# Design review of a minibinder for a CheY-like response regulator

A phenylalanine, set on a helix among acidic side chains, was the most distinctive residue of this site on a CheY-like response regulator from Cytophaga.

Target sequence: MSKEIHFLLIDDDEDDREFFQFALEDINRNIGYTGVESGYDALHLLKNGPQPDYIFLDLNMPGMSGRECLMELKKDRVFSHIPVIIFSTSSDPYDREETKKLGAIDFITKPTKTSELVKSLNTFLSNHLSPKI

Starting minibinder, 83 residues: SGLLPLFNPEETRRILSVVRSLLRLYVEAKIALGADTEEESNAIAQEVLKEIPKVPGLSDLERVAVAHYFLKFPDRYDEDDLQ

This is the structural model for those sequences.
């Protein structure tokens, strides 16, 4: 049996977390999902449990911002190997460039429609889980 | 606040799978009937809600959650999702 891929979403917006989880039902893969509302909760979870295969990180969060959370994830040698994808409403090229320099592997601007989100996630999976010949 | 935290992962997947099926039915009906107004769309949504009691294998709480999310997501689901 193939291993389940596990996504951790870090986003303070409950509606966005629920929508992301809903869109995963349209992905034709077995994907595990964990959603947390803050960077603090994410760091706590990562220290006390199994690590996800990918972290999706919102930039615009109260308290610990997405940039701060990204820096904390990449500073800690235990977590720094986990790929982080920015998942944000921002379409500002500066945000994309800055987060890349901070260690994010990809940047996805949040779509509002399920088909667009599913397409973005499938494109991401295709780019990062390339099949072998 | 959302209802998904009340459920374990298997229950959540079941709820969201049923929501997806109902949203597909809703969008298909809107296309077939040429519904363009909020009133027409709401009428179709009300007819689709009548399917929830007919879905086997759901608890009463799960049926409440299905209705909740079906009504929450219609603006995010359209004909492109039928493919």
């Amino acid at each position: 049996m193939s291993k389940e891929i596990h996504f951790l979403l870090i986003d303070d917006d409950e509606d966005d977390r629920e929508f992301f989880q809903f869109a995963l039902e349209d992905i034709n893969r077995n994907i595990g999902y964990t959603g947390v509302e803050s960077g603090y909760d994410a760091l706590h979870l990562l220290k006390n449990g199994p690590q996800p295969d990918y972290i999706f990180l919102d930039l615009n969060m109260p308290g610990m911002s997405g940039r701060e959370c990204l820096m904390e994830l990449k500073k800690d040698r235990v977590f720094s190997h986990i790929p982080v994808i920015i998942f944000s409403t921002s379409s500002d090229p500066y945000d994309r460039e800055e987060t890349k320099k901070l260690g994010a592997i990809d940047f996805i601007t949040k779509p509002t429609k399920t088909s667009e989100l599913v397409k973005s996630l499938n494109t991401f999976l295709s780019n990062h889980l390339s099949p072998k010949i | 606040s959302g209802l998904l935290p009340l459920f374990n992962p298997e229950e959540t997947r079941r709820i969201l799978s049923v929501v997806r099926s109902l949203l597909r039915l809703y969008v298909e009906a809107k296309i077939a009937l040429g519904a363009d107004t909020e009133e027409e769309s709401n009428a179709i949504a009300q007819e689709v809600l009548k399917e929830i009691p007919k879905v086997p294998g759901l608890s009463d709480l799960e049926r409440v959650a299905v209705a909740h999310y079906f009504l929450k997501f219609p603006d995010r689901y359209d004909e492109d999702d039928l493919q």

Every structure and effect described here came from computational prediction, and none was confirmed by experiment.

That phenylalanine, target F22, was surrounded by binder L16, V19, R20 and L23 from helix 1, F73 from helix 3 and Y77 from the following loop. Binder Y69 and K72 met target E18, K72 also reached target D15, and binder R13 and R20 faced target E25 and D26. Nearby, binder D75, R76 and D81 engaged the target stretch from T112 to S115. Each candidate was made from, and compared with, the parent sequence, meaning the best design up to that point.

## T12I

In terms of predicted binding, T12I left the binder on par with the parent sequence. Threonine at this helix 1 position only grazed target Q21, and isoleucine did the same, so exchanging a hydroxyl for more hydrocarbon apparently offered the target little. The mutation was not kept.

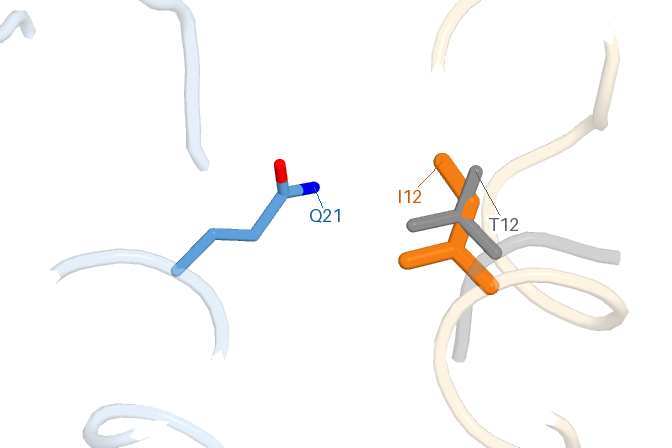
T12I beside target Q21, with the old side chain in gray, the new one in orange and the target in blue. These views use one predicted model apiece and draw its polar contacts as dashes; only those that persist from model to model count as bonds in the text.

## G2M

G2M was a probable impairment to binding. The backbone of this loop residue kept its hydrogen bond to target E14, and methionine added side-chain contact with the same glutamate. That gain did not explain the decline, though the loop may have relied on glycine's conformational freedom. Glycine stayed.

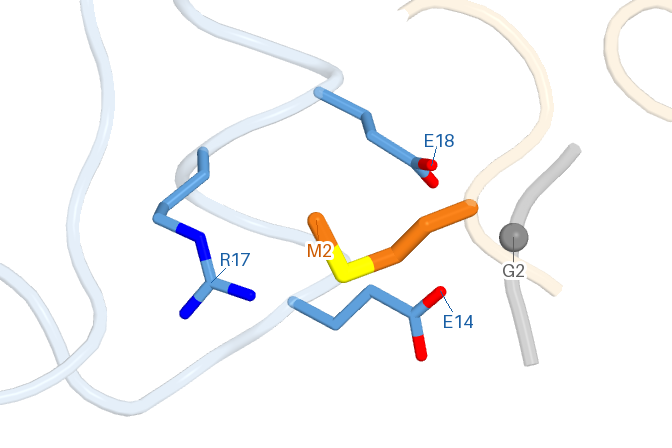
G2M with target E14, R17 and E18.

## L16F

Checked in silico, L16F looked like a binder upgrade. Like leucine, the phenylalanine on helix 1 lay against target Q21, F22 and E25, while binder R20 gained a hydrogen bond to the backbone of target F22. The broader aromatic ring plausibly covered this patch more fully. This candidate became the parent sequence.

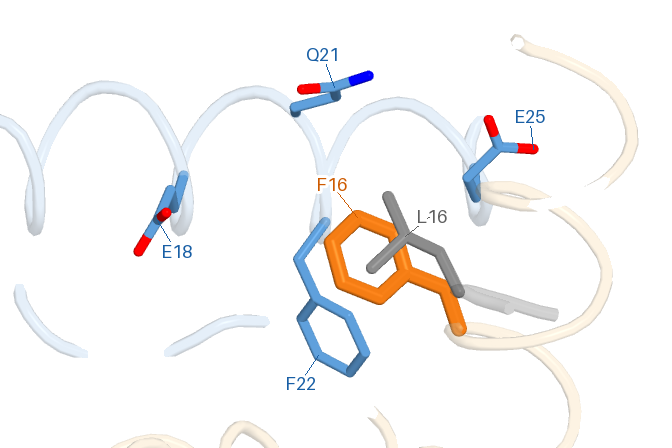
L16F with target E18, Q21, F22 and E25.

## K72I, F73M and D75S

The predicted effect of K72I, F73M and D75S on binding, judged against the parent sequence, was a large reduction. All three sat on helix 3. Isoleucine gave up the lysine's salt bridges to target D15 and E18, and methionine retained target F19 and F22 but lost E18. Serine preserved the backbone hydrogen bond to target K113. Lost charge pairing and aromatic packing were both plausible causes, and the set was discarded.

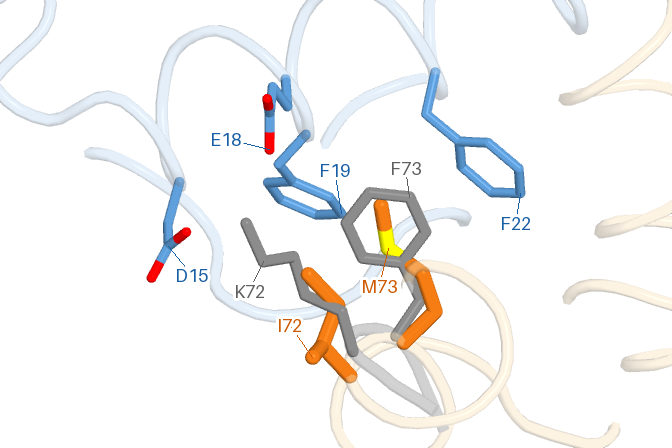
F73M and K72I with target D15, E18, F19 and F22.

## R13E, Y69K and D78Q

According to the model, R13E, Y69K and D78Q together likely diminished binding severely. In the parent sequence, R13 on helix 1 formed a salt bridge with target E25, binder Y69 hydrogen-bonded to target E18, and the binder's loop residue D78 skimmed target K113 and S115. The candidate could not be placed reliably on the target, so its contacts were unknown. Charge repulsion at position 13 and loss of the tyrosine may both have contributed. None was retained.

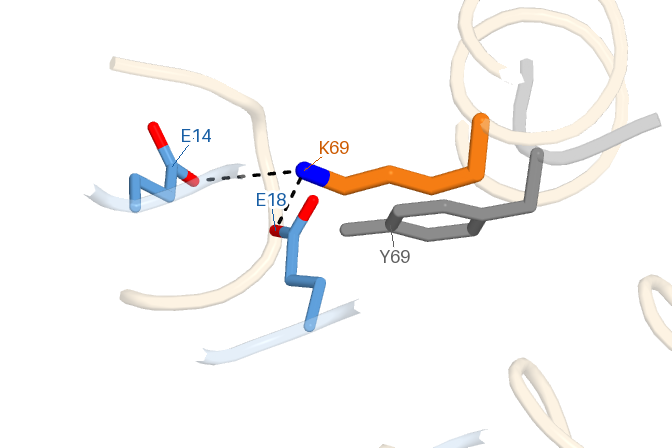
Y69K with target E14 and E18.

## L4M, F16I and D78N

For modelled binding, L4M, F16I and D78N made the binder far inferior to the parent sequence. Binder loop residue 4 shifted from target E18 to F22, isoleucine at 16 lost target Q21, and position 78 remained peripheral. Binder R20 and L23 stopped packing against target F22, R20 also lost its hydrogen bond there, and binder Y69 came into contact instead. This suggested a disturbed fit around the phenylalanine, attributable to no single mutation. The set was dropped.

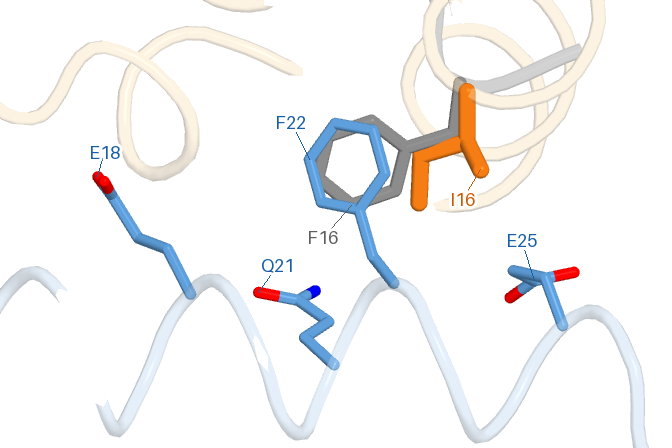
F16I with target E18, Q21, F22 and E25.

## T12I in the L16F background

T12I, now alongside binder F16, was a probable wash in the prediction. Either side chain again made only glancing contact with target Q21, so the larger ring a helical turn away seemed to create no new role for this position. The parent sequence stood.

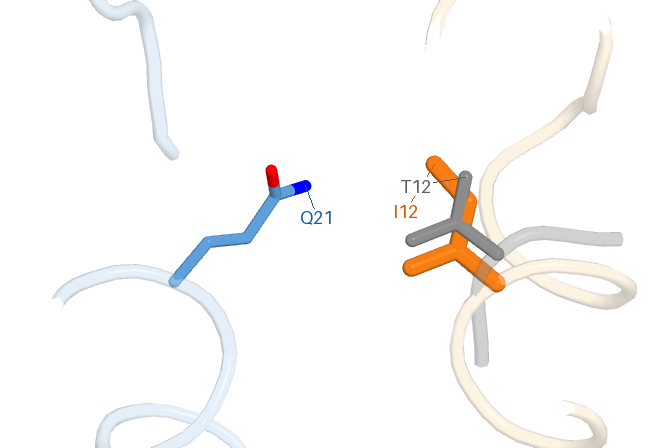
T12I next to target Q21.

## Y69N

Examined computationally, Y69N looked like a downgrade. The tyrosine on helix 3 had both rested against target E18 and hydrogen-bonded to it, whereas asparagine scarcely reached it. Binder K72 gained packing with target D15, without making up the difference. A polar group apparently needed the ring's length and surface to be useful here, and tyrosine was retained.

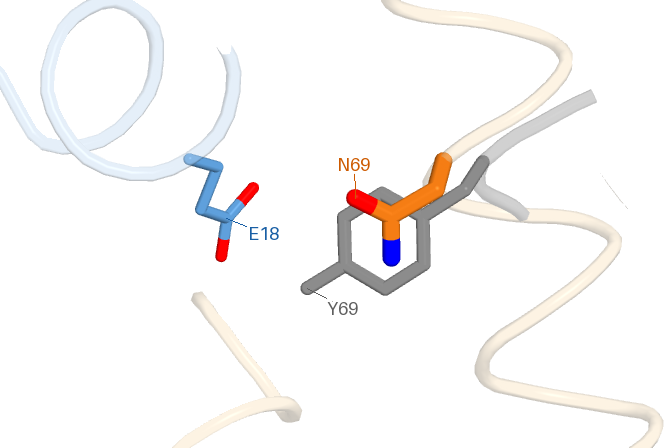
Y69N with target E18.

## R13K, V64A and H68E

Judged against the parent sequence, the computed effect of R13K, V64A and H68E was a reduction in binding. Lysine still touched target E25 but lacked the arginine's salt bridge. On helix 3, position 64 made no lasting target contact in either form, while the new glutamate at 68 came close to target E18. Poorer electrostatics against the acidic helix was a reasonable reading, although the mutations were not separated. All were set aside.

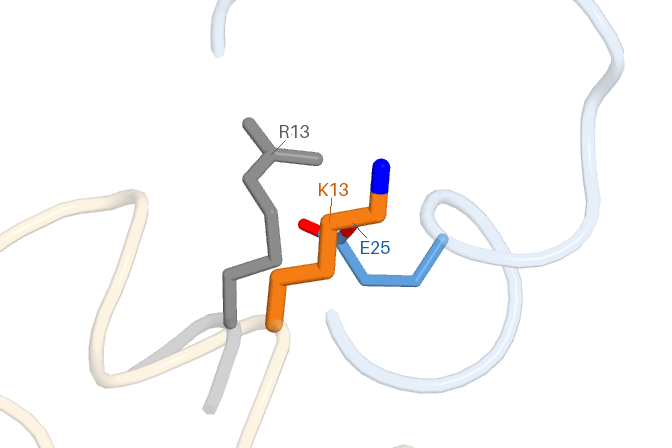
R13K with target E25.

## L23V

From what the model showed, L23V likely diminished binding. Leucine reached from helix 1 to target F22, and the shorter valine did not. Farther away, binder R76 lost a backbone hydrogen bond to target T114, and binder D81 lost its packing with target T114 and its hydrogen bond to S115, though binder D78 gained one to that serine. Leucine's reach may therefore have helped seat the neighboring part of the interface too. It stayed.

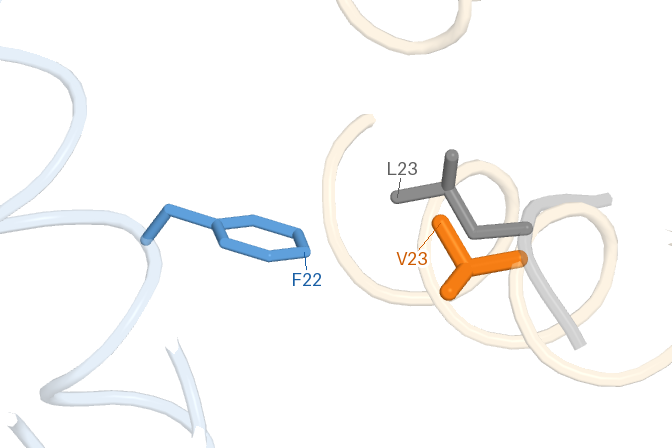
L23V with target F22.

## S1T

In terms of expected binding, S1T put the binder level with the parent sequence. Serine and threonine alike only brushed target E14 from the binder's N-terminus, where an extra methyl group presumably had little to settle against. Serine was kept.

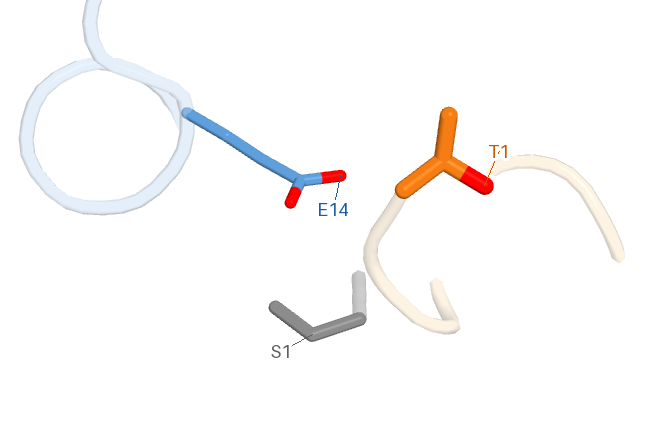
S1T with target E14.

## R13M, F16Y and V19K

R13M, F16Y and V19K amounted to a probable severe impairment of modelled binding. These helix 1 positions had collectively covered target Q21, F22 and E25. In the candidate, the binder sat differently and none of them held a stable target contact. Placing a charged lysine where valine had met target F22, and removing the salt bridge to target E25, could each have unsettled the original arrangement. The candidate went no further.

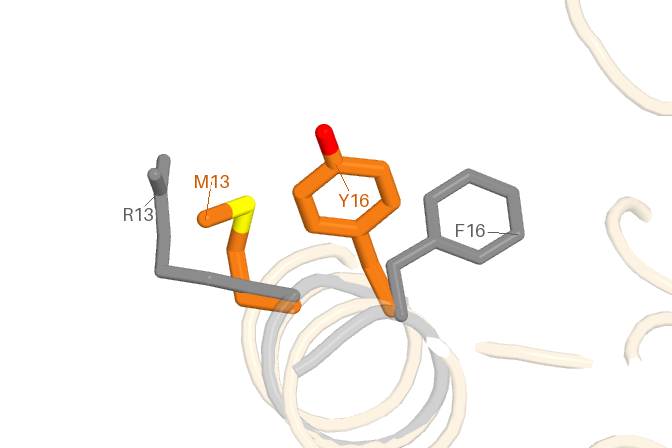
F16Y and R13M, with the old binder overlaid on the new pose and no target residue near enough to draw.

## S1Q

Checked in silico, S1Q looked like a wash. The longer glutamine made the same marginal contact with target E14 as serine. Together with S1T, this suggested that the terminal side chain mattered little, at least among polar residues. It was not adopted.

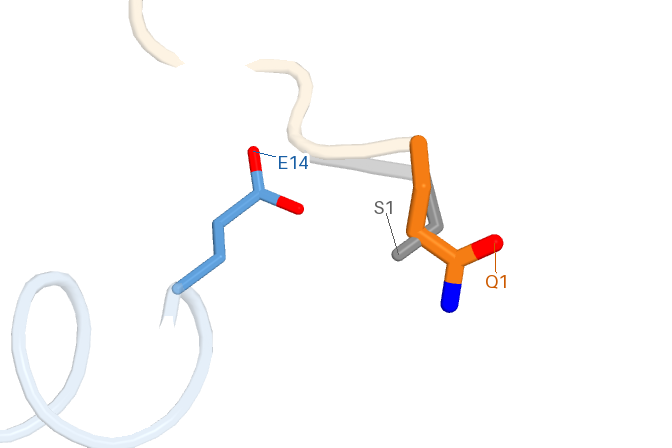
S1Q with target E14.

## F16Y

The predicted effect of F16Y alone was neutral. Tyrosine preserved the packing against target Q21, F22 and E25 and added a hydrogen bond to the backbone of target E18. That bond may only have repaid the cost of removing water from the hydroxyl. The result also pointed to R13M, V19K or the combination as the source of the earlier change in pose. Phenylalanine remained.

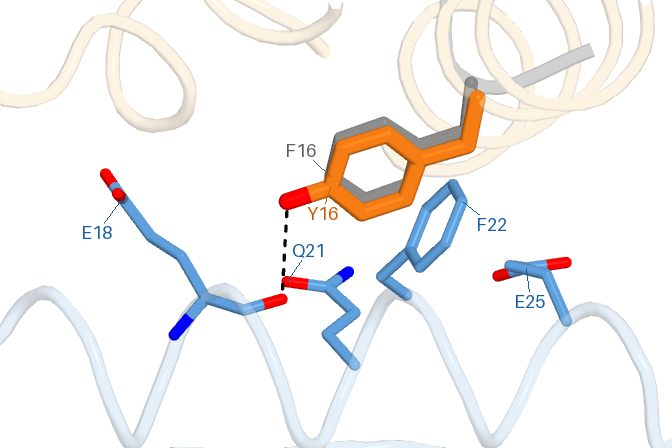
F16Y with target E18, Q21, F22 and E25.

## R20Q

By the model's account, R20Q likely weakened binding. Glutamine on helix 1 still lay against target F22 and hydrogen-bonded to its backbone, but lost contact with target E25 and D26, including the salt bridge to D26. Arginine's charge and length therefore seemed to be what suited this acidic end of the site, and it was kept.

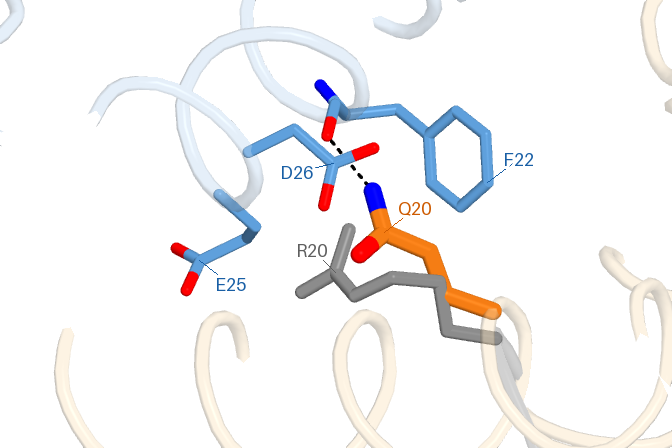
R20Q with target F22, E25 and D26.

## E11Q

As modelled, E11Q presumably made the binder no better or worse than the parent sequence. Neither side chain at this helix 1 position engaged the target consistently. Elsewhere, binder K72 gained packing with target D15, and binder D78 gained packing and a salt bridge with target K113. These additions brought no evident benefit, and the mutation was left out.

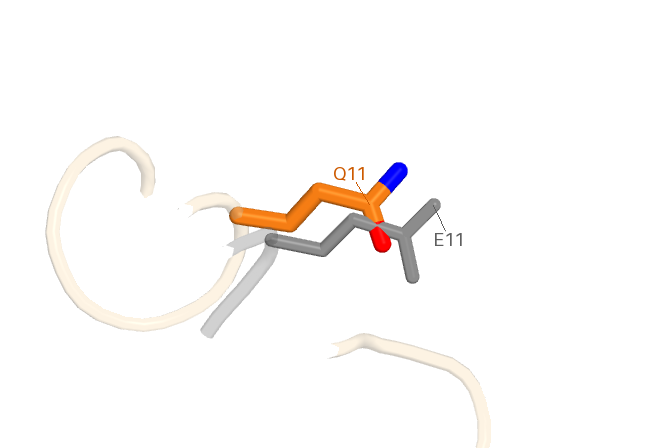
E11Q, with no target residue close enough to draw.

## T12I, S41A and P74K

T12I, S41A and P74K together were a probable improvement in predicted binding. Binder I12 still only grazed target Q21, and neither position 41 on helix 2 nor 74 on helix 3 had a persistent target contact before or after. The contacts thus did not explain the gain. Since T12I alone had been neutral, the other mutations or the combination were probably responsible, perhaps through alanine's preference for helices or lysine's charge near an acidic target. All three entered the parent sequence.

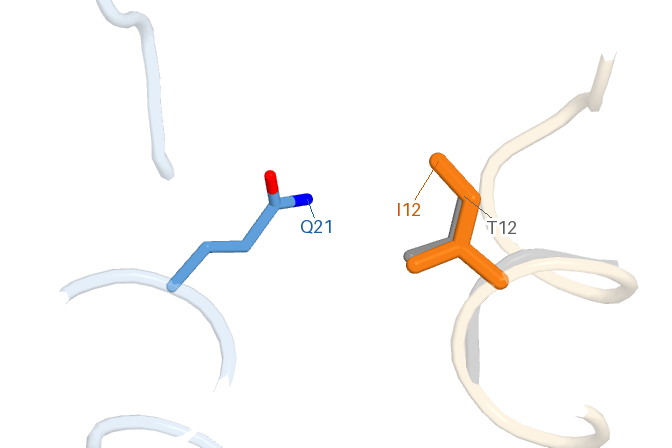
T12I with target Q21.

## I12S, R76L and D81L

Assessed computationally, I12S, R76L and D81L looked like a major downgrade. Serine at 12 stayed at the fringe of target Q21. Leucine at 76, on helix 3, kept the contact with target F19 and the backbone hydrogen bonds to target T114, but lost the bond to the target T112 backbone. Leucine at loop position 81 still touched target T114 and S115 but no longer bonded to the latter's backbone, while binder D78 gained a bond to that serine. Nonpolar side chains may have suited this polar edge poorly. The set was rejected.

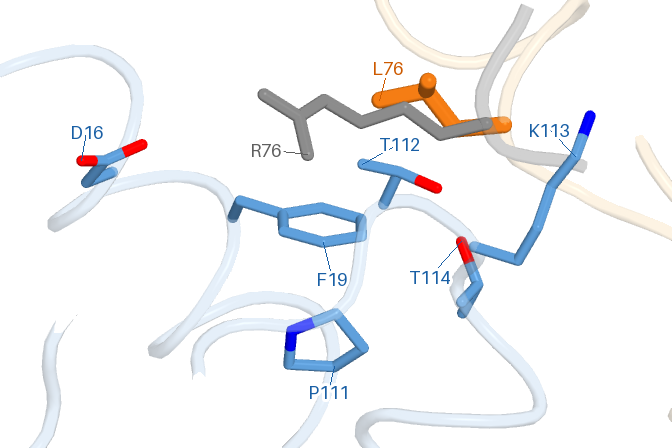
R76L with target D16, F19, P111, T112, K113 and T114.

## R76Q

Against the parent sequence, the computed effect of R76Q on binding was neutral. Glutamine, like leucine, retained the contacts with target F19 and T114 and lost the hydrogen bond to target T112. That bond therefore appeared dispensable, and the preceding decline more likely arose from D81L, I12S, leucine's own character at 76, or their combination. Arginine remained.

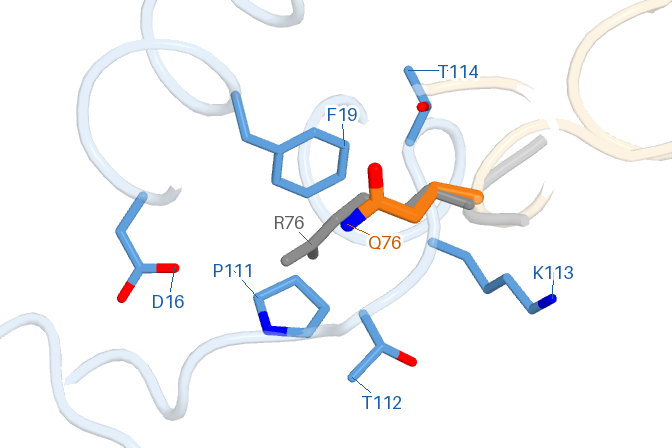
R76Q with target D16, F19, P111, T112, K113 and T114.

## The design carrying T12I, L16F, S41A and P74K

The best design overall combined L16F with T12I, S41A and P74K. It was predicted to bind far better than the starting minibinder, and its interface was modelled with confidence.

Final sequence: SGLLPLFNPEEIRRIFSVVRSLLRLYVEAKIALGADTEEEANAIAQEVLKEIPKVPGLSDLERVAVAHYFLKFKDRYDEDDLQ

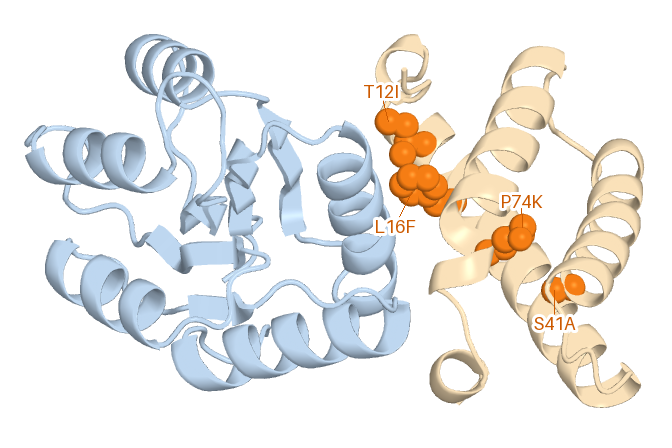
The whole final complex, with the target in pale blue, the binder in pale orange and the side chains that differ from the start as orange spheres.

## What the target wanted from a binder

The predictions favored close, largely nonpolar packing around target F22. On the binder, that meant an aromatic ring at 16, either phenylalanine or tyrosine, and the reach of leucine at 23. Binder V19, F73 and Y77 completed this surface, although none was tested alone.

Along the target's acidic helix, the predictions favored long side chains offering positive charge or hydrogen bonds. Single mutations supported binder R20 opposite target D26 and binder Y69 against target E18. Support for binder K72 near target D15 and E18, and binder R13 near target E25, came only from combined mutations. At the edges, glycine was preferred to methionine at binder position 2, and position 76 accepted arginine or glutamine with its backbone bonded to target T114. Binder positions 1, 11 and 12 tolerated the single mutations tried.

The predictions argued against shortening binder residues 23 or 69, or neutralizing residue 20. More tentatively, they disfavored new acidic residues facing target E18 or E25, a lysine at binder position 19 beside target F22, and leucines replacing the binder's polar side chains along target T112 to S115.